Researcher: The target is a death domain-containing protein from Amphimedon queenslandica: MFSSSTPPSPLDSSPREDLWAEWLEPLTKWQTFGLFLPGIKQKDIDKIEEDKTGVESRKMGLWTKWTGVYPPGTWTDVISALKRLKENALAADIEERLRKGKVFEIKSETLKGGRIIGAT

The starting antibody Fv, numbered sequentially along each chain, is: VH: EVQLVESGGGLVKPGGSLRLSCAASGFTISDSVMNWVRQAPGKGLEWVGRILKKGSDDPTDYAAPVKGRFTISRDDSKNTLYLQMNSLKSEDTAVYYCTTEGWDGFTNRLRHYWGQGTLVTVSS VL: QSVLTQPPSVSGAPGQRVTISCTGSSSNDALGLRLYWYQQLPGTAPKLIIYGSSTRPSGVPDRFSASKSGPSASLAITGLQAEDEADYYCQSYDVDVDVVMVFGTGTKVTVL

The predicted pose of the binder on its target:
């Protein structure tokens, strides 16, 4: 018996792990990007660098840490952090991917953590 | 079907200690961020602290007034969250609630589930 | 900085509309999806009535609605009823030092 009065916005969703890996692939300045995410501190960056090798693995470590310490985190936070980093082209690319929304259908409320991507 | 039930409240003298429990059902506590929130009589809601998912580095955070005196822990085998309160002061008098944070799969939004609370009274 | 300001009280006659504002500091400028509203009847635990800025949980009447405009948010109750007499809190997060839940100062709604 759920009632929703708000249309979903793709920016309002938690970044899915696979989309984070794919869409942030061009990002190399992951340390400063991470520090602009709510809840991430320098000690977290240092720990990820110690535990992981390579930019891709470190970006995935960042996803794990951020979603763990800041549960309300969404693509809005990612876009904001990218803009603060002056990665405006990457931010615009991700916004466009979210806006275009390949049909990302939630077929049932029982589907595990399905994400709604808004189509235009 | 998420349920959280707090217990262990009571009357305690200043300087004393008390341990609160929060028994959880309908989800696995070690997979969730858990919070303690308190409310002094006639006052508003105040966050006390939290514990992160199992395996997290530096898994606990505390509000300034309780840091060093309160400790949050959990027992995964009992699916139970704890709040150990030491060096209690009269200003710690409150109803204590546990809460959990989880993404609602239907709305893809973060929501909160609350227990009904347990009263702690710190009085001479 | 870790304060969500609400009016201490509002009142209305049965059937009327009341609104409750929630205003954050500059550190709370991102109130969007991280804004929640609770109703607390006397002697009871807080009950979530709005999450994700404007979403109502199942069982919450549609006469409760919420909106956000700039640094401010508001909860509206239309068709005010005696059972709506309660305390109301907004809630968000502060991330300046540690990630913490931040509650509003609370608003007592009185039904005249």
């Amino acid at each position: 018996m759920f009632s929703s009065s708000t249309p979903p916005s793709p920016l309002d969703s938690s970044p899915r792990e696979d989309l984070w890996a794919e869409w942030l692939e061009p990002l190399t300045k992951w340390q400063t990007f991470g520090l602009f995410l709510p809840g991430i501190k320098q000690k977290d960056i240092d720990k990820i660098e110690e535990d992981k090798t390579g930019v891709e693995s470190r970006k995935m470590g960042l996803w794990t840490k951020w979603t763990g310490v800041y549960p309300p985190g969404t693509w809005t936070d990612v876009i904001s952090a990218l803009k603060r980093l002056k990665e405006n082209a990457l931010a615009a690319d991700i916004e466009e991917r979210l806006r275009k929304g390949k049909v990302f259908e939630i077929k049932s409320e029982t589907l595990k953590g399905g994400r709604i991507i808004g189509a235009t | 079907e998420v349920q959280l039930v707090e217990s262990g409240g009571g009357l305690v003298k200043p300087g004393g200690s008390l341990r609160l429990s929060c028994a959880a059902s309908g989800f696995t506590i070690s997979d969730s961020v858990m919070n303690w929130v308190r409310q002094a009589p006639g006052k508003g809601l105040e966050w006390v602290g939290r514990i992160l998912k199992k395996g997290s580095d530096d898994p606990t955070d505390y509000a300034a007034p309780v840091k060093g005196r309160f400790t949050i822990s959990r027992d995964d085998s009992k699916n139970t969250l704890y709040l150990q309160m030491n060096s209690l002061k009269s200003e710690d008098t409150a109803v204590y609630y546990c809460t959990t944070e989880g993404w609602d799969g239907f709305t893809n939004r973060l929501r909160h589930y609350w227990g009904q609370g347990t009263l702690v009274t710190v009085s001479s | 900085q870790s304060v969500l300001t609400q009016p201490p009280s509002v009142s209305g006659a049965p059937g009327q509309r009341v609104t409750i504002s929630c205003t954050g500091s500059s550190s709370n400028d991102a109130l969007g999806l991280r804004l929640y509203w609770y109703q607390q009847l006397p002697g009871t635990a807080p009950k979530l009535i709005i999450y994700g800025s404007s979403t109502r949980p199942s069982g919450v009447p549609d006469r409760f609605s919420a909106s956000k405009s700039g640094p401010s948010a508001s909860l509206a109750i239309t068709g005010l009823q005696a059972e709506d007499e309660a305390d109301y809190y907004c809630q968000s997060y502060d991330v300046d030092v540690d990630v913490v839940m931040v509650f509003g100062t609370g608003t007592k709604v009185t039904v005249l």

Modeller: All structures and binding effects here are computed predictions, not laboratory measurements.

Researcher: Does heavy-chain Gly105→Arg / light-chain Ser58→Ala weaken binding?

Modeller: No, predicted binding looks unaffected, so the starting design remains the incumbent. Heavy-chain Gly105 grazes target Ile106, and arginine finds no steady partner. Light-chain position 58 only brushes the target's N-terminus with either side chain, although the pose shifts.

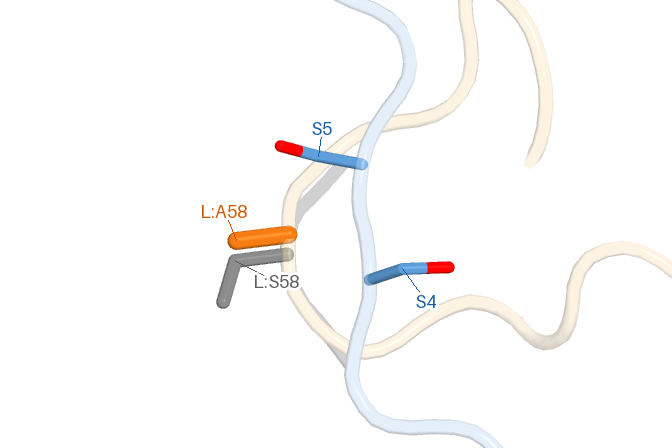
Light-chain Ser58→Ala near target Ser4 and Ser5, with the old binder overlaid on the new pose (old side chain gray, new orange, target blue). The close-ups each come from a single predicted structure, whose polar contacts are dashed; the text counts only contacts that most of the models share.

Researcher: Does light-chain Ser58→Val / Val95→Leu disrupt association?

Modeller: Yes, modelled association is weaker, and the incumbent stays. Light-chain Val58 makes no stable contact. Leucine keeps valine's packing against target Pro38 and Tyr70 but loses the backbone hydrogen bond to target Lys41, perhaps because its extra bulk displaces the loop.

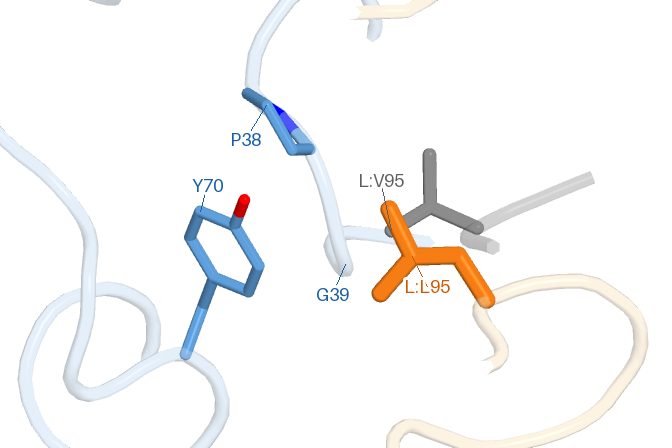
Light-chain Val95→Leu beside target Pro38, Gly39 and Tyr70.

Researcher: Imagine the incumbent with heavy-chain Phe106→Trp / Leu110→Val / light-chain Tyr93→Ile. How does affinity compare?

Modeller: Predicted affinity is far lower, so the candidate is dropped. In the incumbent, heavy-chain Phe106 is peripheral, while heavy-chain Leu110 and light-chain Tyr93 together cover target Tyr70, Pro71 and Pro72. Smaller side chains may leave those rings uncovered, but the new pose is too uncertain to tell.

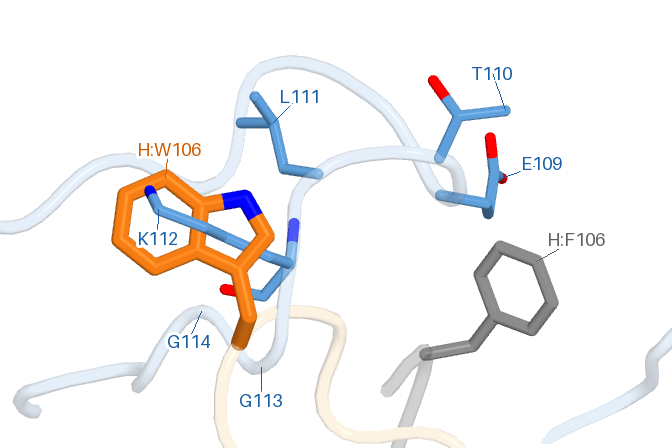
Heavy-chain Phe106→Trp, overlaid on the earlier pose, near target Glu109 through Gly114.

Researcher: Would light-chain Leu33→Trp / Val95→Thr / Val99→Leu be a step backward?

Modeller: Yes, predicted binding worsens sharply, and nothing is kept. The original leucine rests against target Asp12, and both valines against target Tyr70. Larger residues might crowd this surface, but without a reliable pose no single substitution can be blamed.

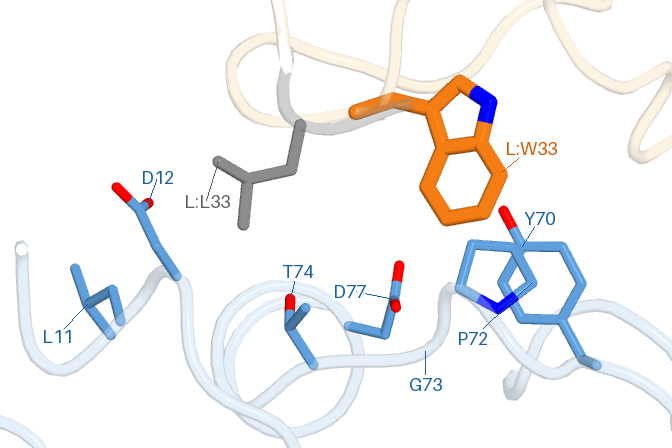
Light-chain Leu33→Trp, overlaid on the earlier pose, near target Asp12, Tyr70 and Pro72.

Researcher: What happens with heavy-chain Glu101→Pro / Arg109→His / light-chain Arg34→Tyr?

Modeller: Binding is expected to fall steeply, so the incumbent holds. Both arginines lose salt bridges, the heavy-chain one to target Asp12 and the light-chain one to target Asp77. Proline still meets target Pro71, but the pose moves and heavy-chain Arg50 loses its hydrogen bond to the target's Val69 backbone. New contacts, including tyrosine's hydrogen bond to target Thr74, apparently cannot compensate.

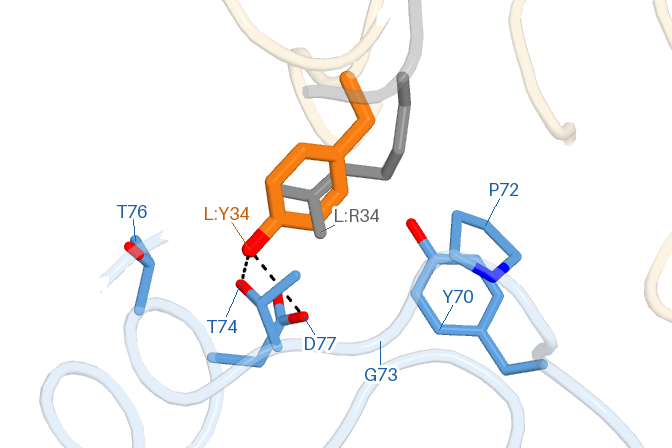
Light-chain Arg34→Tyr beside target Tyr70, Thr74 and Asp77.

Researcher: Does heavy-chain Phe106→Ser / light-chain Arg34→Gly / Tyr93→Arg weaken binding?

Modeller: Yes, greatly in the prediction, and the candidate is discarded. No dependable pose emerges. Both original light-chain residues lie against target Tyr70 and Pro72. Glycine removes a side chain there, and arginine brings charge to what is probably a better site for an aromatic ring.

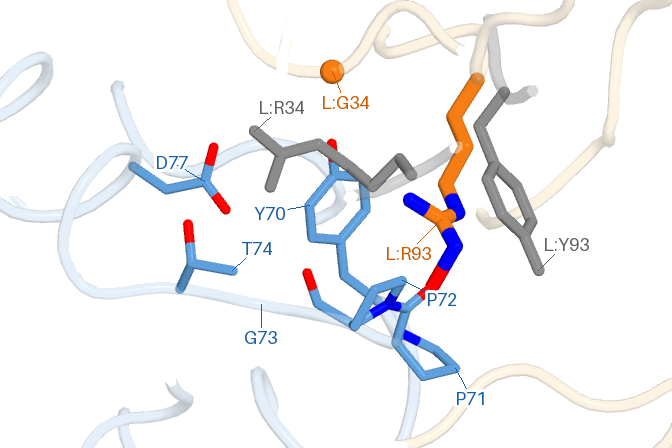
Light-chain Tyr93→Arg / Arg34→Gly around target Tyr70, Pro72 and Asp77.

Researcher: Does heavy-chain Val33→Tyr / Trp103→Ser disrupt association?

Modeller: Yes, computed association weakens, so neither is kept. Tyrosine preserves valine's contact with target Pro71, but serine hardly reaches target Ser14, where tryptophan packs. The pose shifts, again breaking heavy-chain Arg50's hydrogen bond. Either the lost ring or the added bulk could be responsible.

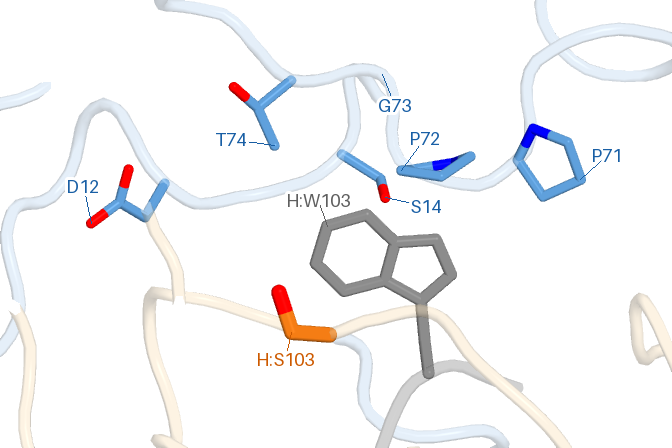
Heavy-chain Trp103→Ser near target Ser14 and Pro72.

Researcher: Imagine heavy-chain Gly105→Tyr / light-chain Ser58→Ile / Val95→Thr. How does affinity compare?

Modeller: Predicted affinity is higher, making this the incumbent. Where glycine offers almost nothing, heavy-chain Tyr105 lies along target Ser14, Pro15 and Arg16, hydrogen-bonding to the serine and the proline's backbone. Light-chain Thr95 keeps valine's contacts and adds target Gly39, while light-chain Ile58 stays marginal. Tyrosine's ring and hydroxyl plausibly drive the gain, though no candidate isolates that substitution.

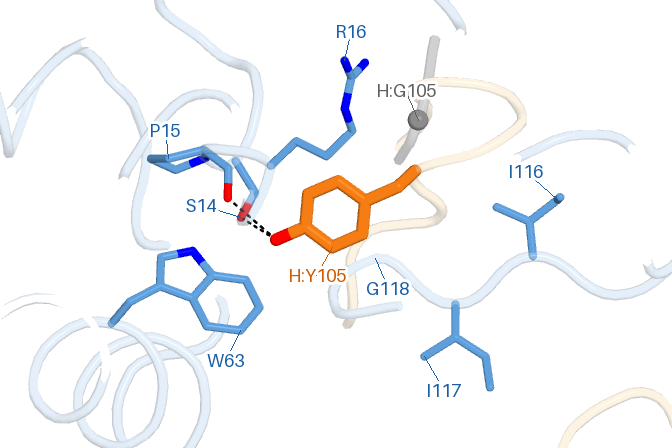
Heavy-chain Gly105→Tyr near target Ser14, Pro15, Arg16 and Trp63, with the old binder overlaid on the new pose.

Researcher: Would heavy-chain Asp104→Tyr / light-chain Tyr93→Ser be a step backward?

Modeller: Yes, a large one in predicted binding, so the incumbent stands. The pose becomes uncertain. Heavy-chain Asp104 has no steady contact to lose, so suspicion falls on removing light-chain Tyr93's ring from target Tyr70 and Pro72.

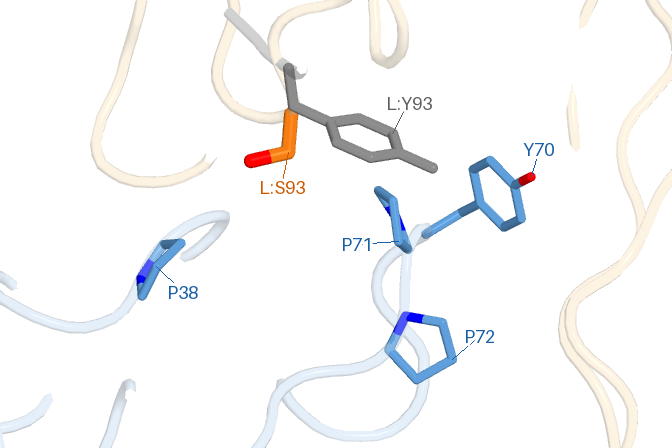
Light-chain Tyr93→Ser beside target Tyr70, Pro71 and Pro72.

Researcher: What happens with light-chain Arg34→Asn / Thr55→Ser?

Modeller: Binding is predicted to rise, and both carry forward. Asparagine trades the salt bridge with target Asp77 for a hydrogen bond, still touching target Pro72 but releasing target Thr74. Serine keeps threonine's hydrogen bond to target Asp12, packs there, and adds a bond to the target's Ser9 backbone. Shorter polar groups may simply fit better here.

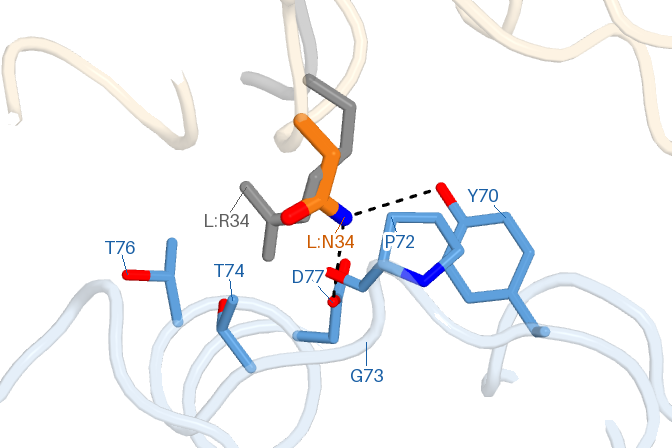
Light-chain Arg34→Asn beside target Pro72, Thr74 and Asp77.

Researcher: Does heavy-chain Leu52→Ser / Asp58→Gly weaken binding?

Modeller: Yes, modelled binding weakens, and both are dropped. Leucine packs against target Val69, whereas serine only skims target Gly68. Glycine also gives up aspartate's faint contact with target Lys43. The lost hydrophobic packing seems the likelier cost.

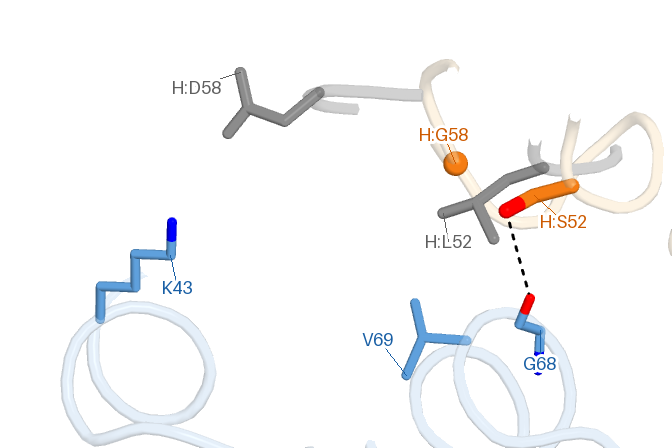
Heavy-chain Leu52→Ser / Asp58→Gly near target Lys43, Gly68 and Val69.

Researcher: Does heavy-chain Glu101→Leu / light-chain Asn34→Ser disrupt association?

Modeller: No, predicted association improves, and this becomes the incumbent. Glutamate's contact with target Pro71 gives way to leucine's with target Pro72, where heavy-chain Trp103 and Leu110 now pack too, although light-chain Tyr93 leaves that proline. Light-chain Ser34 hardly touches the target, losing the bond to target Asp77. Replacing a charge with a nonpolar group beside the prolines may outweigh that loss.

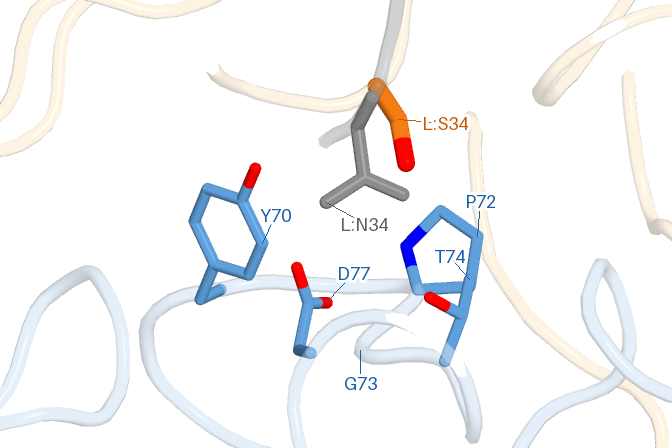
Light-chain Asn34→Ser near target Tyr70, Thr74 and Asp77.

Researcher: Imagine heavy-chain Gly102→Arg / light-chain Asp96→Ser. How does affinity compare?

Modeller: Expected affinity is lower, so neither stays. Glycine sits at the edge of target Pro71 and Pro72, while arginine gains no lasting contact. Serine loses aspartate's backbone hydrogen bond to target Lys41, perhaps because the negative charge helps hold the loop near that lysine.

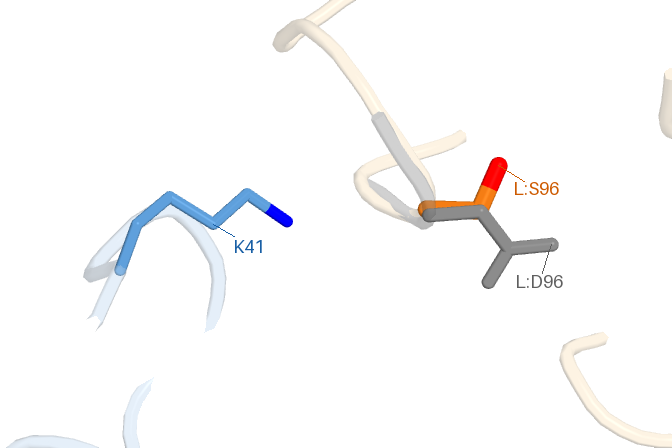
Light-chain Asp96→Ser beside target Lys41.

Researcher: Would heavy-chain Gly102→Thr / light-chain Tyr51→Arg / Thr95→Asn be a step backward?

Modeller: Yes, computed binding is much worse, and the incumbent remains. Heavy-chain Thr102 stays marginal. Light-chain Arg51 replaces packing against target Asp12 with hydrogen bonds to the target's Asp12 and Pro72 backbones. However, light-chain Asn95 loses target Tyr70 and Lys41, and heavy-chain Tyr105 loses its bond to target Ser14 and its packing against target Trp63. The new hydrogen bonds seem to come at the expense of more useful contacts.

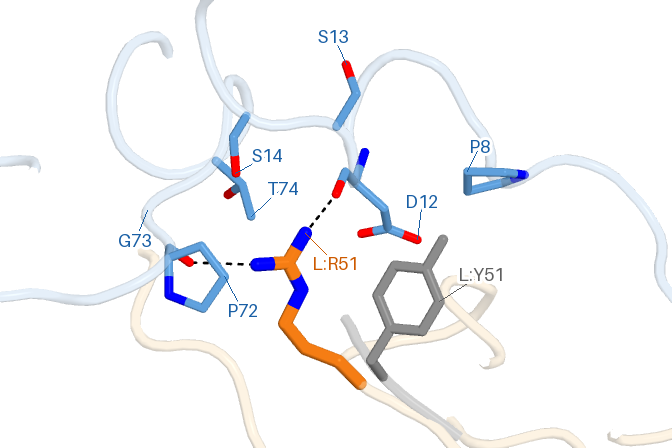
Light-chain Tyr51→Arg near target Asp12, Pro72 and Thr74.

Researcher: What happens with light-chain Gly52→Leu / Val97→Ile?

Modeller: Binding is predicted to go down, so neither is adopted. Isoleucine, like valine, merely grazes target Lys41. Leucine adds packing against target Asp12, Pro72 and Thr74, but the pose shifts: light-chain Tyr51 and Ser53 lose contacts with target Asp12, and light-chain Ser55 its bond to target Ser9. Glycine probably leaves its neighbours room to approach.

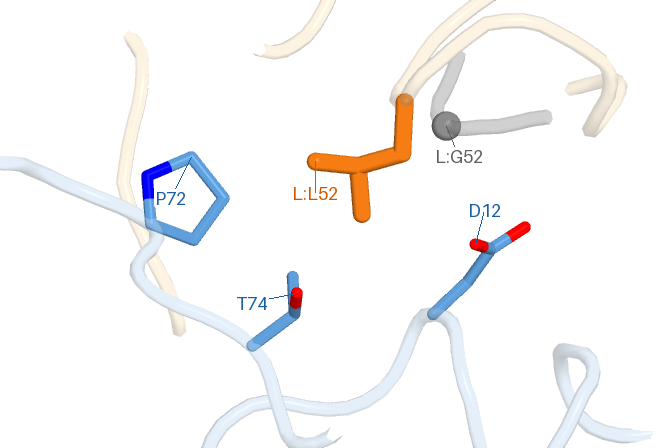
Light-chain Gly52→Leu among target Asp12, Pro72 and Thr74.

Researcher: Which design is best overall?

Modeller: The one carrying heavy-chain Glu101→Leu / Gly105→Tyr and light-chain Arg34→Ser / Thr55→Ser / Ser58→Ile / Val95→Thr. It is predicted to bind far better than the start, with a confidently modelled interface: VH: EVQLVESGGGLVKPGGSLRLSCAASGFTISDSVMNWVRQAPGKGLEWVGRILKKGSDDPTDYAAPVKGRFTISRDDSKNTLYLQMNSLKSEDTAVYYCTTLGWDYFTNRLRHYWGQGTLVTVSS VL: QSVLTQPPSVSGAPGQRVTISCTGSSSNDALGLSLYWYQQLPGTAPKLIIYGSSSRPIGVPDRFSASKSGPSASLAITGLQAEDEADYYCQSYDTDVDVVMVFGTGTKVTVL

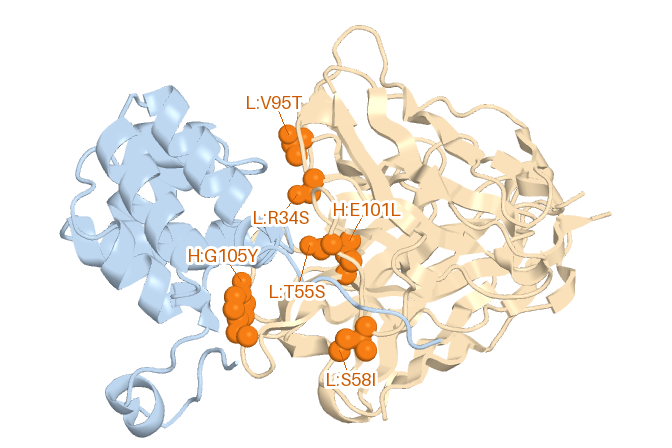
The final complex, with the target pale blue, the binder pale orange and side chains that differ from the start as orange spheres.

Researcher: What does this target want from a binder?

Modeller: The predictions favor nonpolar and aromatic cover over target Val69 through Pro72, from heavy-chain Val33, Leu52, Leu101, Trp103 and Leu110 and light-chain Tyr93. Along target Ser14 through Arg16, they favor a ring that can also hydrogen-bond, as heavy-chain Tyr105 does.

Polar contacts surround this core. Small light-chain Ser53 and Ser55 bond to target Asp12, and light-chain Thr95 and Asp96 make backbone hydrogen bonds with target Lys41. Heavy-chain Arg50 reaches the target's Val69 backbone, and heavy-chain Asp58 pairs with target Lys43. The salt bridge to target Asp77 appears dispensable.

Because the substitutions come in groups, individual lessons are inferences. Still, the predictions argue against replacing light-chain Tyr93, shrinking heavy-chain Leu52 or Trp103, enlarging heavy-chain Gly102 or light-chain Gly52, or lengthening light-chain residue 95 beyond valine or threonine.